Mutating a minibinder against the rRNA methyltransferase AviRa

The target was the bacterial rRNA methyltransferase AviRa.

Target sequence: MEYKYAMNCNYEDFASGRVLYNVSGVPNFPVRLINEIYGRCLGYSGKKEEICLYDCCCGGGYSLTVLGFLNQGSIARIIASDIDFMMLEIAKRNLSLLSEEGIKRRISELESLYKQYNKESHNEAIKSAKKLLNMIQKEIEVQVFQANAFESIELDVKPDIIITDVPYGNLVDWQGGTGDVSCLLESLKNICSKETVIAVSMNKVQKINTKSFIRLEKQNVGKRKFEIYKLAE

Starting minibinder: MEELWEELEKYLDEYQAEFPLVVEILKEKTEEAKKTAKSGKENRAAAAKLVSMLVSKVRRFMPGAGQLEEFLEKIKAAEASQ

Backbone model:
Amino acid sequence: MEYKYAMNCNYEDFASGRVLYNVSGVPNFPVRLINEIYGRCLGYSGKKEEICLYDCCCGGGYSLTVLGFLNQGSIARIIASDIDFMMLEIAKRNLSLLSEEGIKRRISELESLYKQYNKESHNEAIKSAKKLLNMIQKEIEVQVFQANAFESIELDVKPDIIITDVPYGNLVDWQGGTGDVSCLLESLKNICSKETVIAVSMNKVQKINTKSFIRLEKQNVGKRKFEIYKLAE
Amino acid sequence: MEELWEELEKYLDEYQAEFPLVVEILKEKTEEAKKTAKSGKENRAAAAKLVSMLVSKVRRFMPGAGQLEEFLEKIKAAEASQ
Repeated sequence: MEYKYAMNCNYEDFASGRVLYNVSGVPNFPVRLINEIYGRCLGYSGKKEEICLYDCCCGGGYSLTVLGFLNQGSIARIIASDIDFMMLEIAKRNLSLLSEEGIKRRISELESLYKQYNKESHNEAIKSAKKLLNMIQKEIEVQVFQANAFESIELDVKPDIIITDVPYGNLVDWQGGTGDVSCLLESLKNICSKETVIAVSMNKVQKINTKSFIRLEKQNVGKRKFEIYKLAE
Repeated sequence: MEELWEELEKYLDEYQAEFPLVVEILKEKTEEAKKTAKSGKENRAAAAKLVSMLVSKVRRFMPGAGQLEEFLEKIKAAEASQ
């Protein structure tokens, strides 16, 4: 895959556990790749600003938080859901960083850690957090709620862009239900408009069969792929 | 039952340094479960369900915390039977 939108630059300020919260055993999506997927979705969108972005399998909210910082000019609202309460508590903390109050609170936390342990990694994290604070241009509206993505989801708006990453293998262990990626995509139908753009990242061996959506793009990236869709009619 | 909840706080404190974010979240949810259990007999089954969720999170996010996991199972059983 060739990158068209995400710049080839240093993304270390977004390194997992540096400023953004992380727990062991929760993998984080590559920063440049998620930003490229967003850029491609924005390219298919009829809107270029005031974007409502939704992730129905948000995990710890890492990808959404990265996108909120990197796309301040286009994103106005982020909606996040997941079935796992631990993931949602982490996601609330990460997404709070998109506000001046939230990132300042994180800076204070890191300053306390540096004072207590005198580790250079904490000092570098403080520098990174101050850079992220300076990236904030506006208050992005954030909503986090618990939901099973394979069931009917209700939102007060139809998102402009949906980006989600589906775990490989047994979805039951992660979502608490049965289904494949096709079922996930079908469950999103009722919250989509004709203008909604959906990107789904998955293991490249997974297949989507749908009559409700038209595939706009497919890209392979190592063992993973993403596919971009819109409603068929 | 208050003694079990107090002992749980001590177990969580033992893991605070190793799993700071996870323990912080578990402490919040433990307090929720404790308040649910104390609000009435009819809410004890709901409290047991909350504790069951905590067991699953310790198993997944706190490798090596088997004693904490086993203790949470005791609280779950006590709430379900009382």

All structures and binding outcomes described here were predicted by computer, and none was measured in an experiment.

Step 1 made K57M in helix 3 of the binder, which was predicted to impair binding. K57 had formed a salt bridge with target D84 and rested against target F85 and M86, whereas methionine touched only M86. The binder also shifted, taking its L21 and V22 off target V23 and its I25 off target M86. With so much rearranged, no single lost contact could be blamed. The starting design remained the parent sequence.

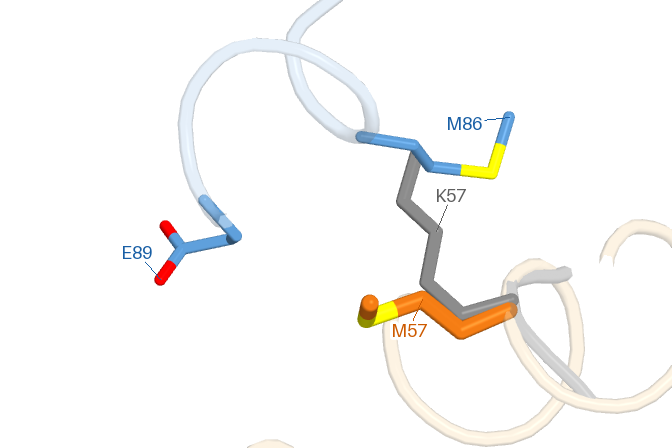
K57M near target M86 and E89, with the old binder laid onto the new pose (old side chain gray, new one orange, target residues blue). Only one of the repeated predictions is pictured each time, with dashes for its possible hydrogen bonds; the description keeps to bonds found in a majority of the models.

Step 2 combined M53Q and F61Y in helix 3 with F71L in helix 4, and together they were predicted to improve binding. Y61 kept the phenylalanine's contacts with target M86 and M87, gave up those with V23 and V26, and added a hydrogen bond to target D84. Q53 lay against target F85 as methionine had, and position 71 stayed off the interface. A hydroxyl that reaches a carboxylate from a ring seated on methionines was a plausible source of the gain, but this step did not separate the mutations. All three entered the parent sequence.

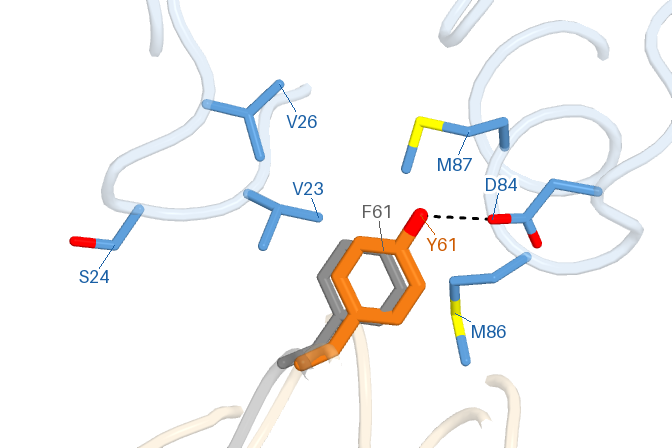
F61Y among target V23, S24, V26, D84, M86 and M87.

In step 3, L26W, E28Y and Y61F were predicted to impair binding severely. No reliable complex emerged, so the new contacts were unknown. In the parent sequence, L26 touched target M86, E28 paired with target R93, and Y61 hydrogen-bonded to target D84. The bulk of tryptophan, the lost charge and the lost hydroxyl could each have contributed. None was kept.

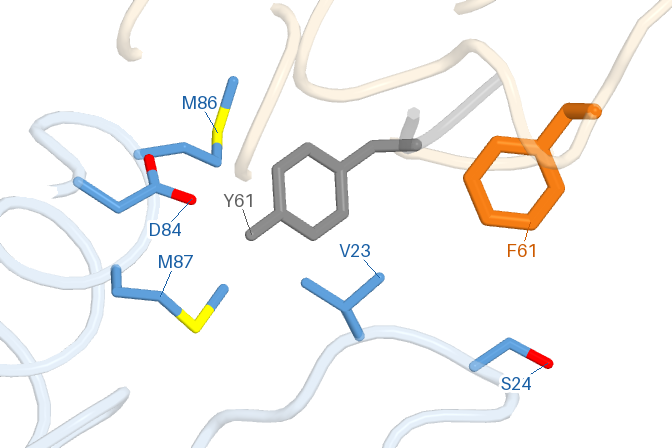
Y61F laid onto the earlier design's pose, with target V23, S24, D84, M86 and M87.

Step 4, K57S, was predicted to improve binding. Serine gave up the salt bridge to target D84 and the contact with F85 but still touched M86. Meanwhile, binder L54 reached target F85 and binder L21 regained target Y21. The salt bridge was evidently dispensable, and a small side chain may have let the helix settle better than a long one such as lysine or methionine. S57 was carried forward.

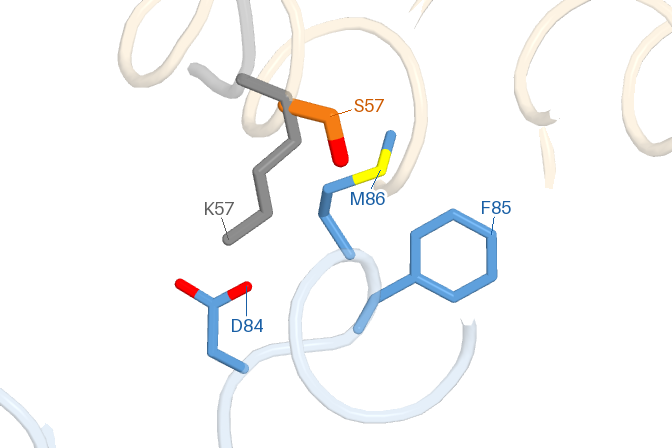
K57S beside target D84, F85 and M86.

Step 5 introduced E28F in helix 2 and left predicted binding essentially unchanged. The glutamate's salt bridge with target R93 disappeared, and phenylalanine found no lasting partner. That charge pair seemed to contribute little, unless small adjustments elsewhere offset its loss. The parent sequence kept E28.

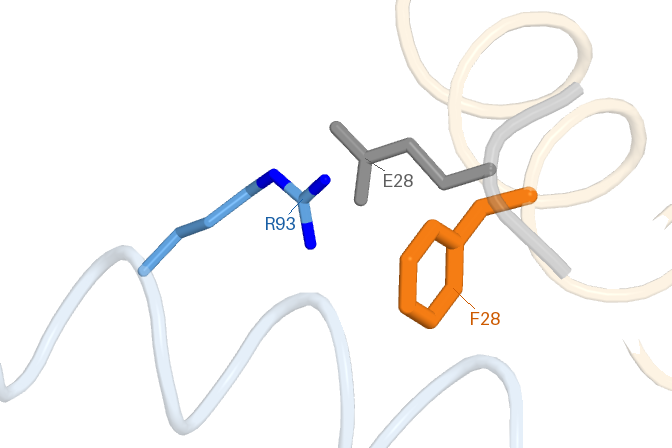
E28F with target R93.

Step 6 brought E24P, I25W and S57V, a set predicted to impair binding greatly. The binder could not be placed with confidence. Previously, E24 had paired with target R93, I25 had nestled among target M86, E89 and R93, and S57 had touched M86. Proline can disrupt a helix, and both tryptophan and valine added bulk at contact positions, but their effects could not be told apart. The set was discarded.

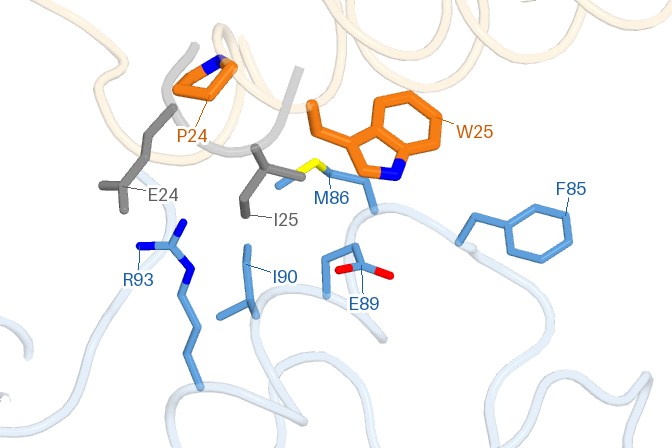
I25W and E24P near target F85, M86, E89, I90 and R93.

In step 7, I25K alone was predicted to impair binding sharply, again with no dependable pose. Isoleucine had supplied a compact nonpolar surface against target M86, E89 and R93. Although lysine might have paired with E89, it would also have brought a positive charge close to R93 and the hydrophobic M86, probably a poor exchange. I25 stayed.

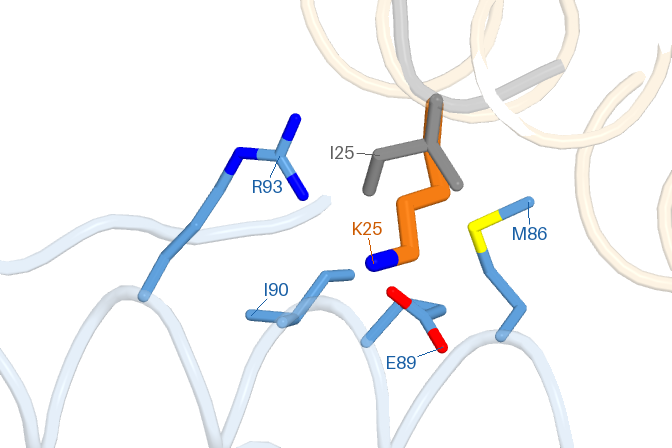
I25K laid onto the earlier design's pose, with target M86, E89, I90 and R93.

Step 8 tested Y61Q, which was predicted to impair binding. Tyrosine had contacted target V26, D84, M86 and M87 and hydrogen-bonded to D84, while glutamine retained only M86. A new contact between binder L50 and target F85 did not compensate. A flexible amide apparently could not replace a broad ring holding its hydroxyl in position, and Y61 was retained.

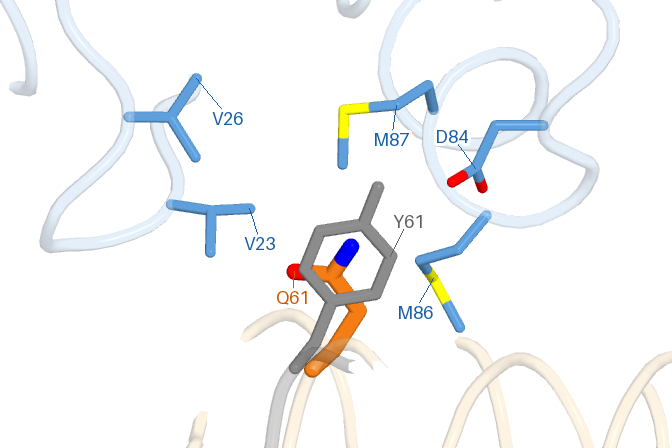
Y61Q among target V23, V26, D84, M86 and M87.

Step 9 made L12I in helix 1, and this mutation was predicted to improve binding. Neither leucine nor isoleucine had a persistent contact with the target, although binder L50 now lay against target F85. Altered packing within the binder may have adjusted its binding face, but the contacts did not establish a cause. I12 joined the parent sequence.

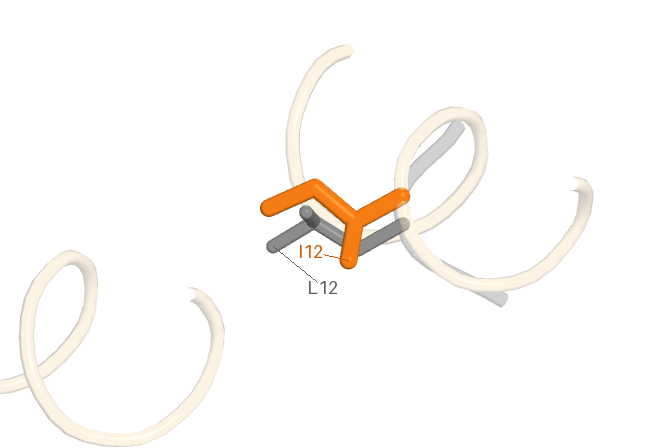
L12I, with no target residue close enough to be drawn.

In step 10, the combination of L21F, Q53E and S57F was predicted to impair binding heavily and gave no trustworthy complex. In the parent sequence, L21 sat against target Y21 and I90, Q53 lay on target F85 and hydrogen-bonded to target Q146, and S57 touched target M86. The new rings may have crowded the interface, while glutamate replaced a neutral amide with a charge that cannot donate a hydrogen bond. No one mutation could be singled out, and all were dropped.

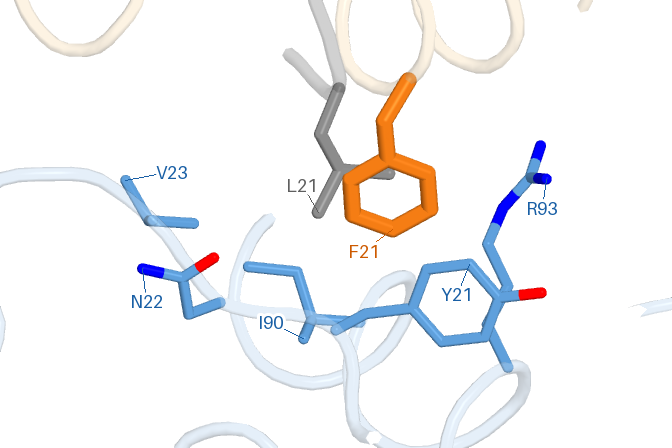
L21F near target Y21, N22, V23, I90 and R93.

Step 11 grouped L26E, L50F and Y61M, which were predicted to impair binding by a wide margin. How this variant would sit on the target was unresolved. L26 had only grazed target M86, L50 had touched target F85, and Y61 had engaged target D84, M86 and M87. Losing the tyrosine was one likely cost, though the new charge at 26 or the larger residue at 50 may also have mattered. The parent sequence stood.

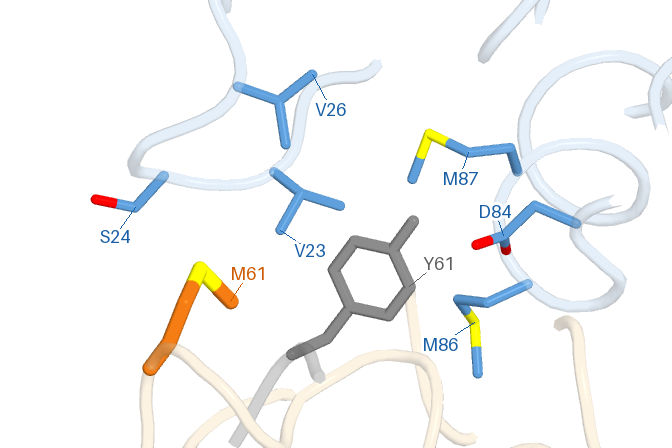
Y61M laid onto the earlier design's pose, with target V23, S24, V26, D84, M86 and M87.

Step 12, Y61K, was predicted to impair binding severely. Lysine formed a salt bridge with target D84 in place of the hydrogen bond and still touched M86 and M87, while binder V22 lost target V23. These modest differences did not account for the size of the drop. A thin, charged chain probably covered the methionines less well than an aromatic ring, even with an acidic partner nearby. Tyrosine was kept.

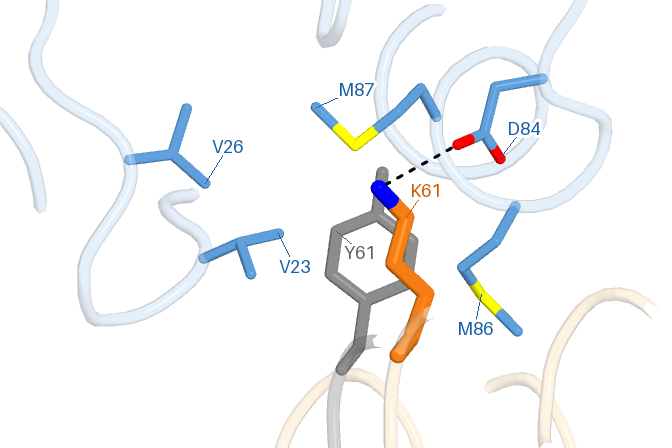
Y61K among target V23, V26, D84, M86 and M87.

In step 13, S57I was predicted to impair binding greatly. Isoleucine reached target F85 as well as M86, but binder L50 came off F85 and binder Q53 lost its hydrogen bond to target Q146. The branched side chain may have propped helix 3 away from the target, gaining a contact at its neighbours' expense. This agreed with the earlier results for lysine and methionine, and S57 remained.

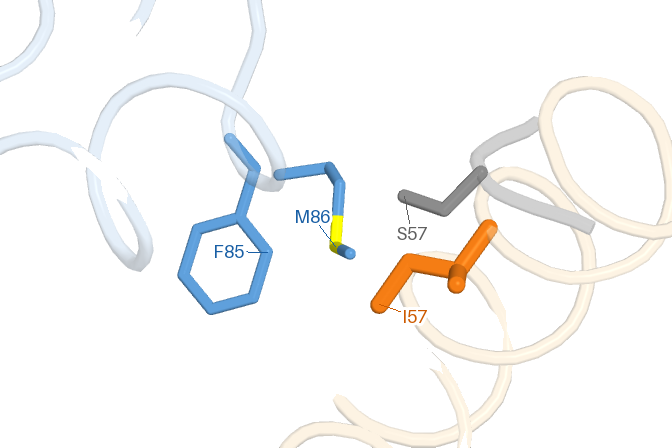
S57I beside target F85 and M86.

Step 14 made Q53I, a mutation predicted to impair binding. Isoleucine still lay against target F85 but could not hydrogen-bond to target Q146. Since no other contact changed, the glutamine's polar tip appeared to add something that nonpolar contact alone did not. Q53 was retained.

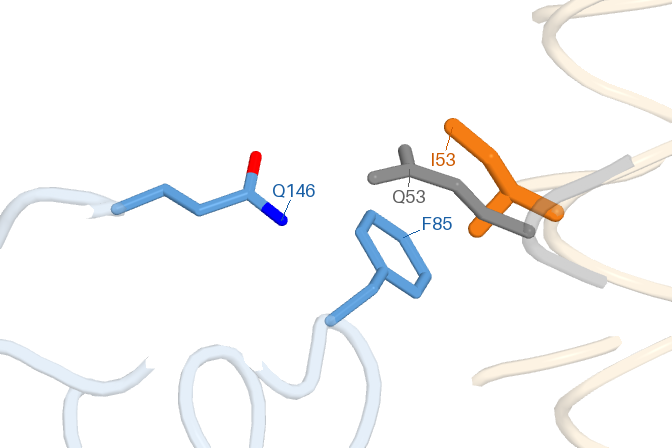
Q53I with target F85 and Q146.

Step 15 combined Q53M, S57I and Y61F, which were predicted to impair binding drastically. M53 touched target F85, I57 touched F85 and M86, and F61 touched V23, M86 and M87, but the hydrogen bonds to target Q146 and D84 were gone. Binder L21 traded target I90 for V23, and binder V22 and L50 lost target V23 and F85, respectively. S57I had been very costly alone, so the share due to the other mutations was uncertain. This more hydrophobic face was not adopted.

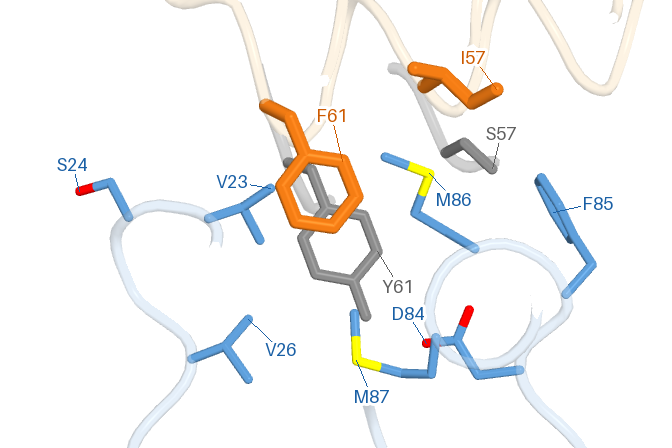
Y61F and S57I with target V23, S24, V26, D84, F85, M86 and M87.

Step 16 placed A80K in helix 4 and made no appreciable difference to predicted binding. Neither residue held a contact with the target, consistent with a tolerant position near the binder's C terminus. The parent sequence kept A80.

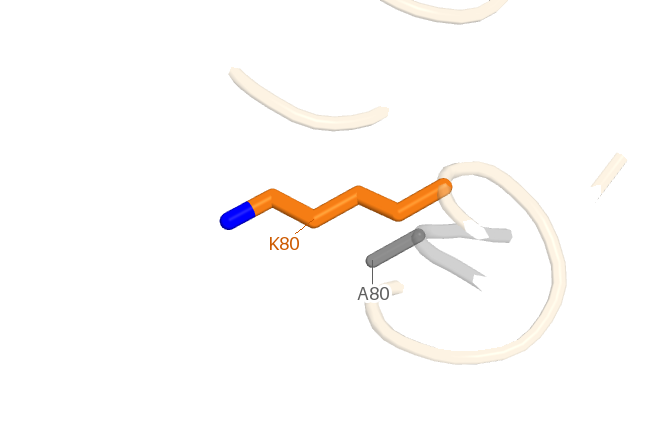
A80K, with no target residue close enough to be drawn.

The best design was the parent sequence established in step 9, carrying L12I, M53Q, K57S, F61Y and F71L. Its interface was modelled with confidence, and it was predicted to bind far better than the starting design.

Final sequence: MEELWEELEKYIDEYQAEFPLVVEILKEKTEEAKKTAKSGKENRAAAAKLVSQLVSSVRRYMPGAGQLEELLEKIKAAEASQ

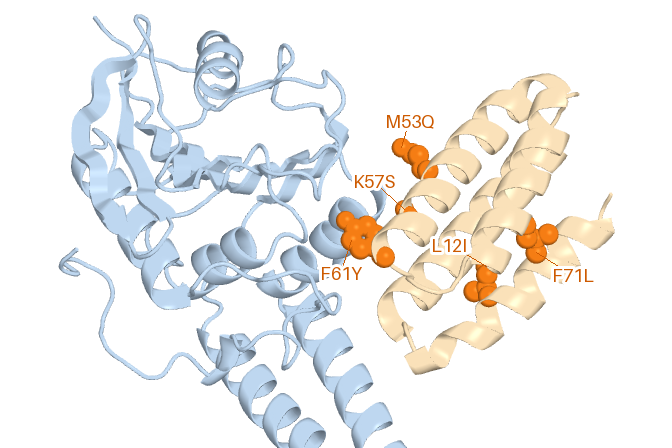
The whole final complex, with the target pale blue, the binder pale orange and the side chains that differ from the start as orange spheres.

Overall, the predictions favored a binder whose helices 2 and 3 covered the target's hydrophobic F85, M86 and M87 and met the polar residues around them. On helix 3, they preferred tyrosine at 61, with its ring on the methionines and its hydroxyl at target D84, and glutamine at 53, lying on F85 and bonding to target Q146. A small serine did best at 57, apparently leaving room for binder L50 and L54 to reach F85.

On helix 2, the favored design kept a compact hydrophobic I25 against target M86, E89 and R93, with binder L21 on target Y21 and I90 and binder V22 on target V23 and M86. Salt bridges linked binder E24 and E28 to target R93, binder K29 to target E89, and binder R60 to target D84. Of these charged residues only E28 was mutated alone, and it was replaceable. Away from the interface, isoleucine was preferred to leucine at 12 for reasons that remained unclear.

The predictions argued against lysine at binder position 25, long or branched side chains at 57, glutamine or lysine in place of the ring at 61, and a purely nonpolar residue at 53. An added salt bridge or hydrophobic contact did not improve predicted binding when it came at the cost of the tyrosine or of neighbouring contacts.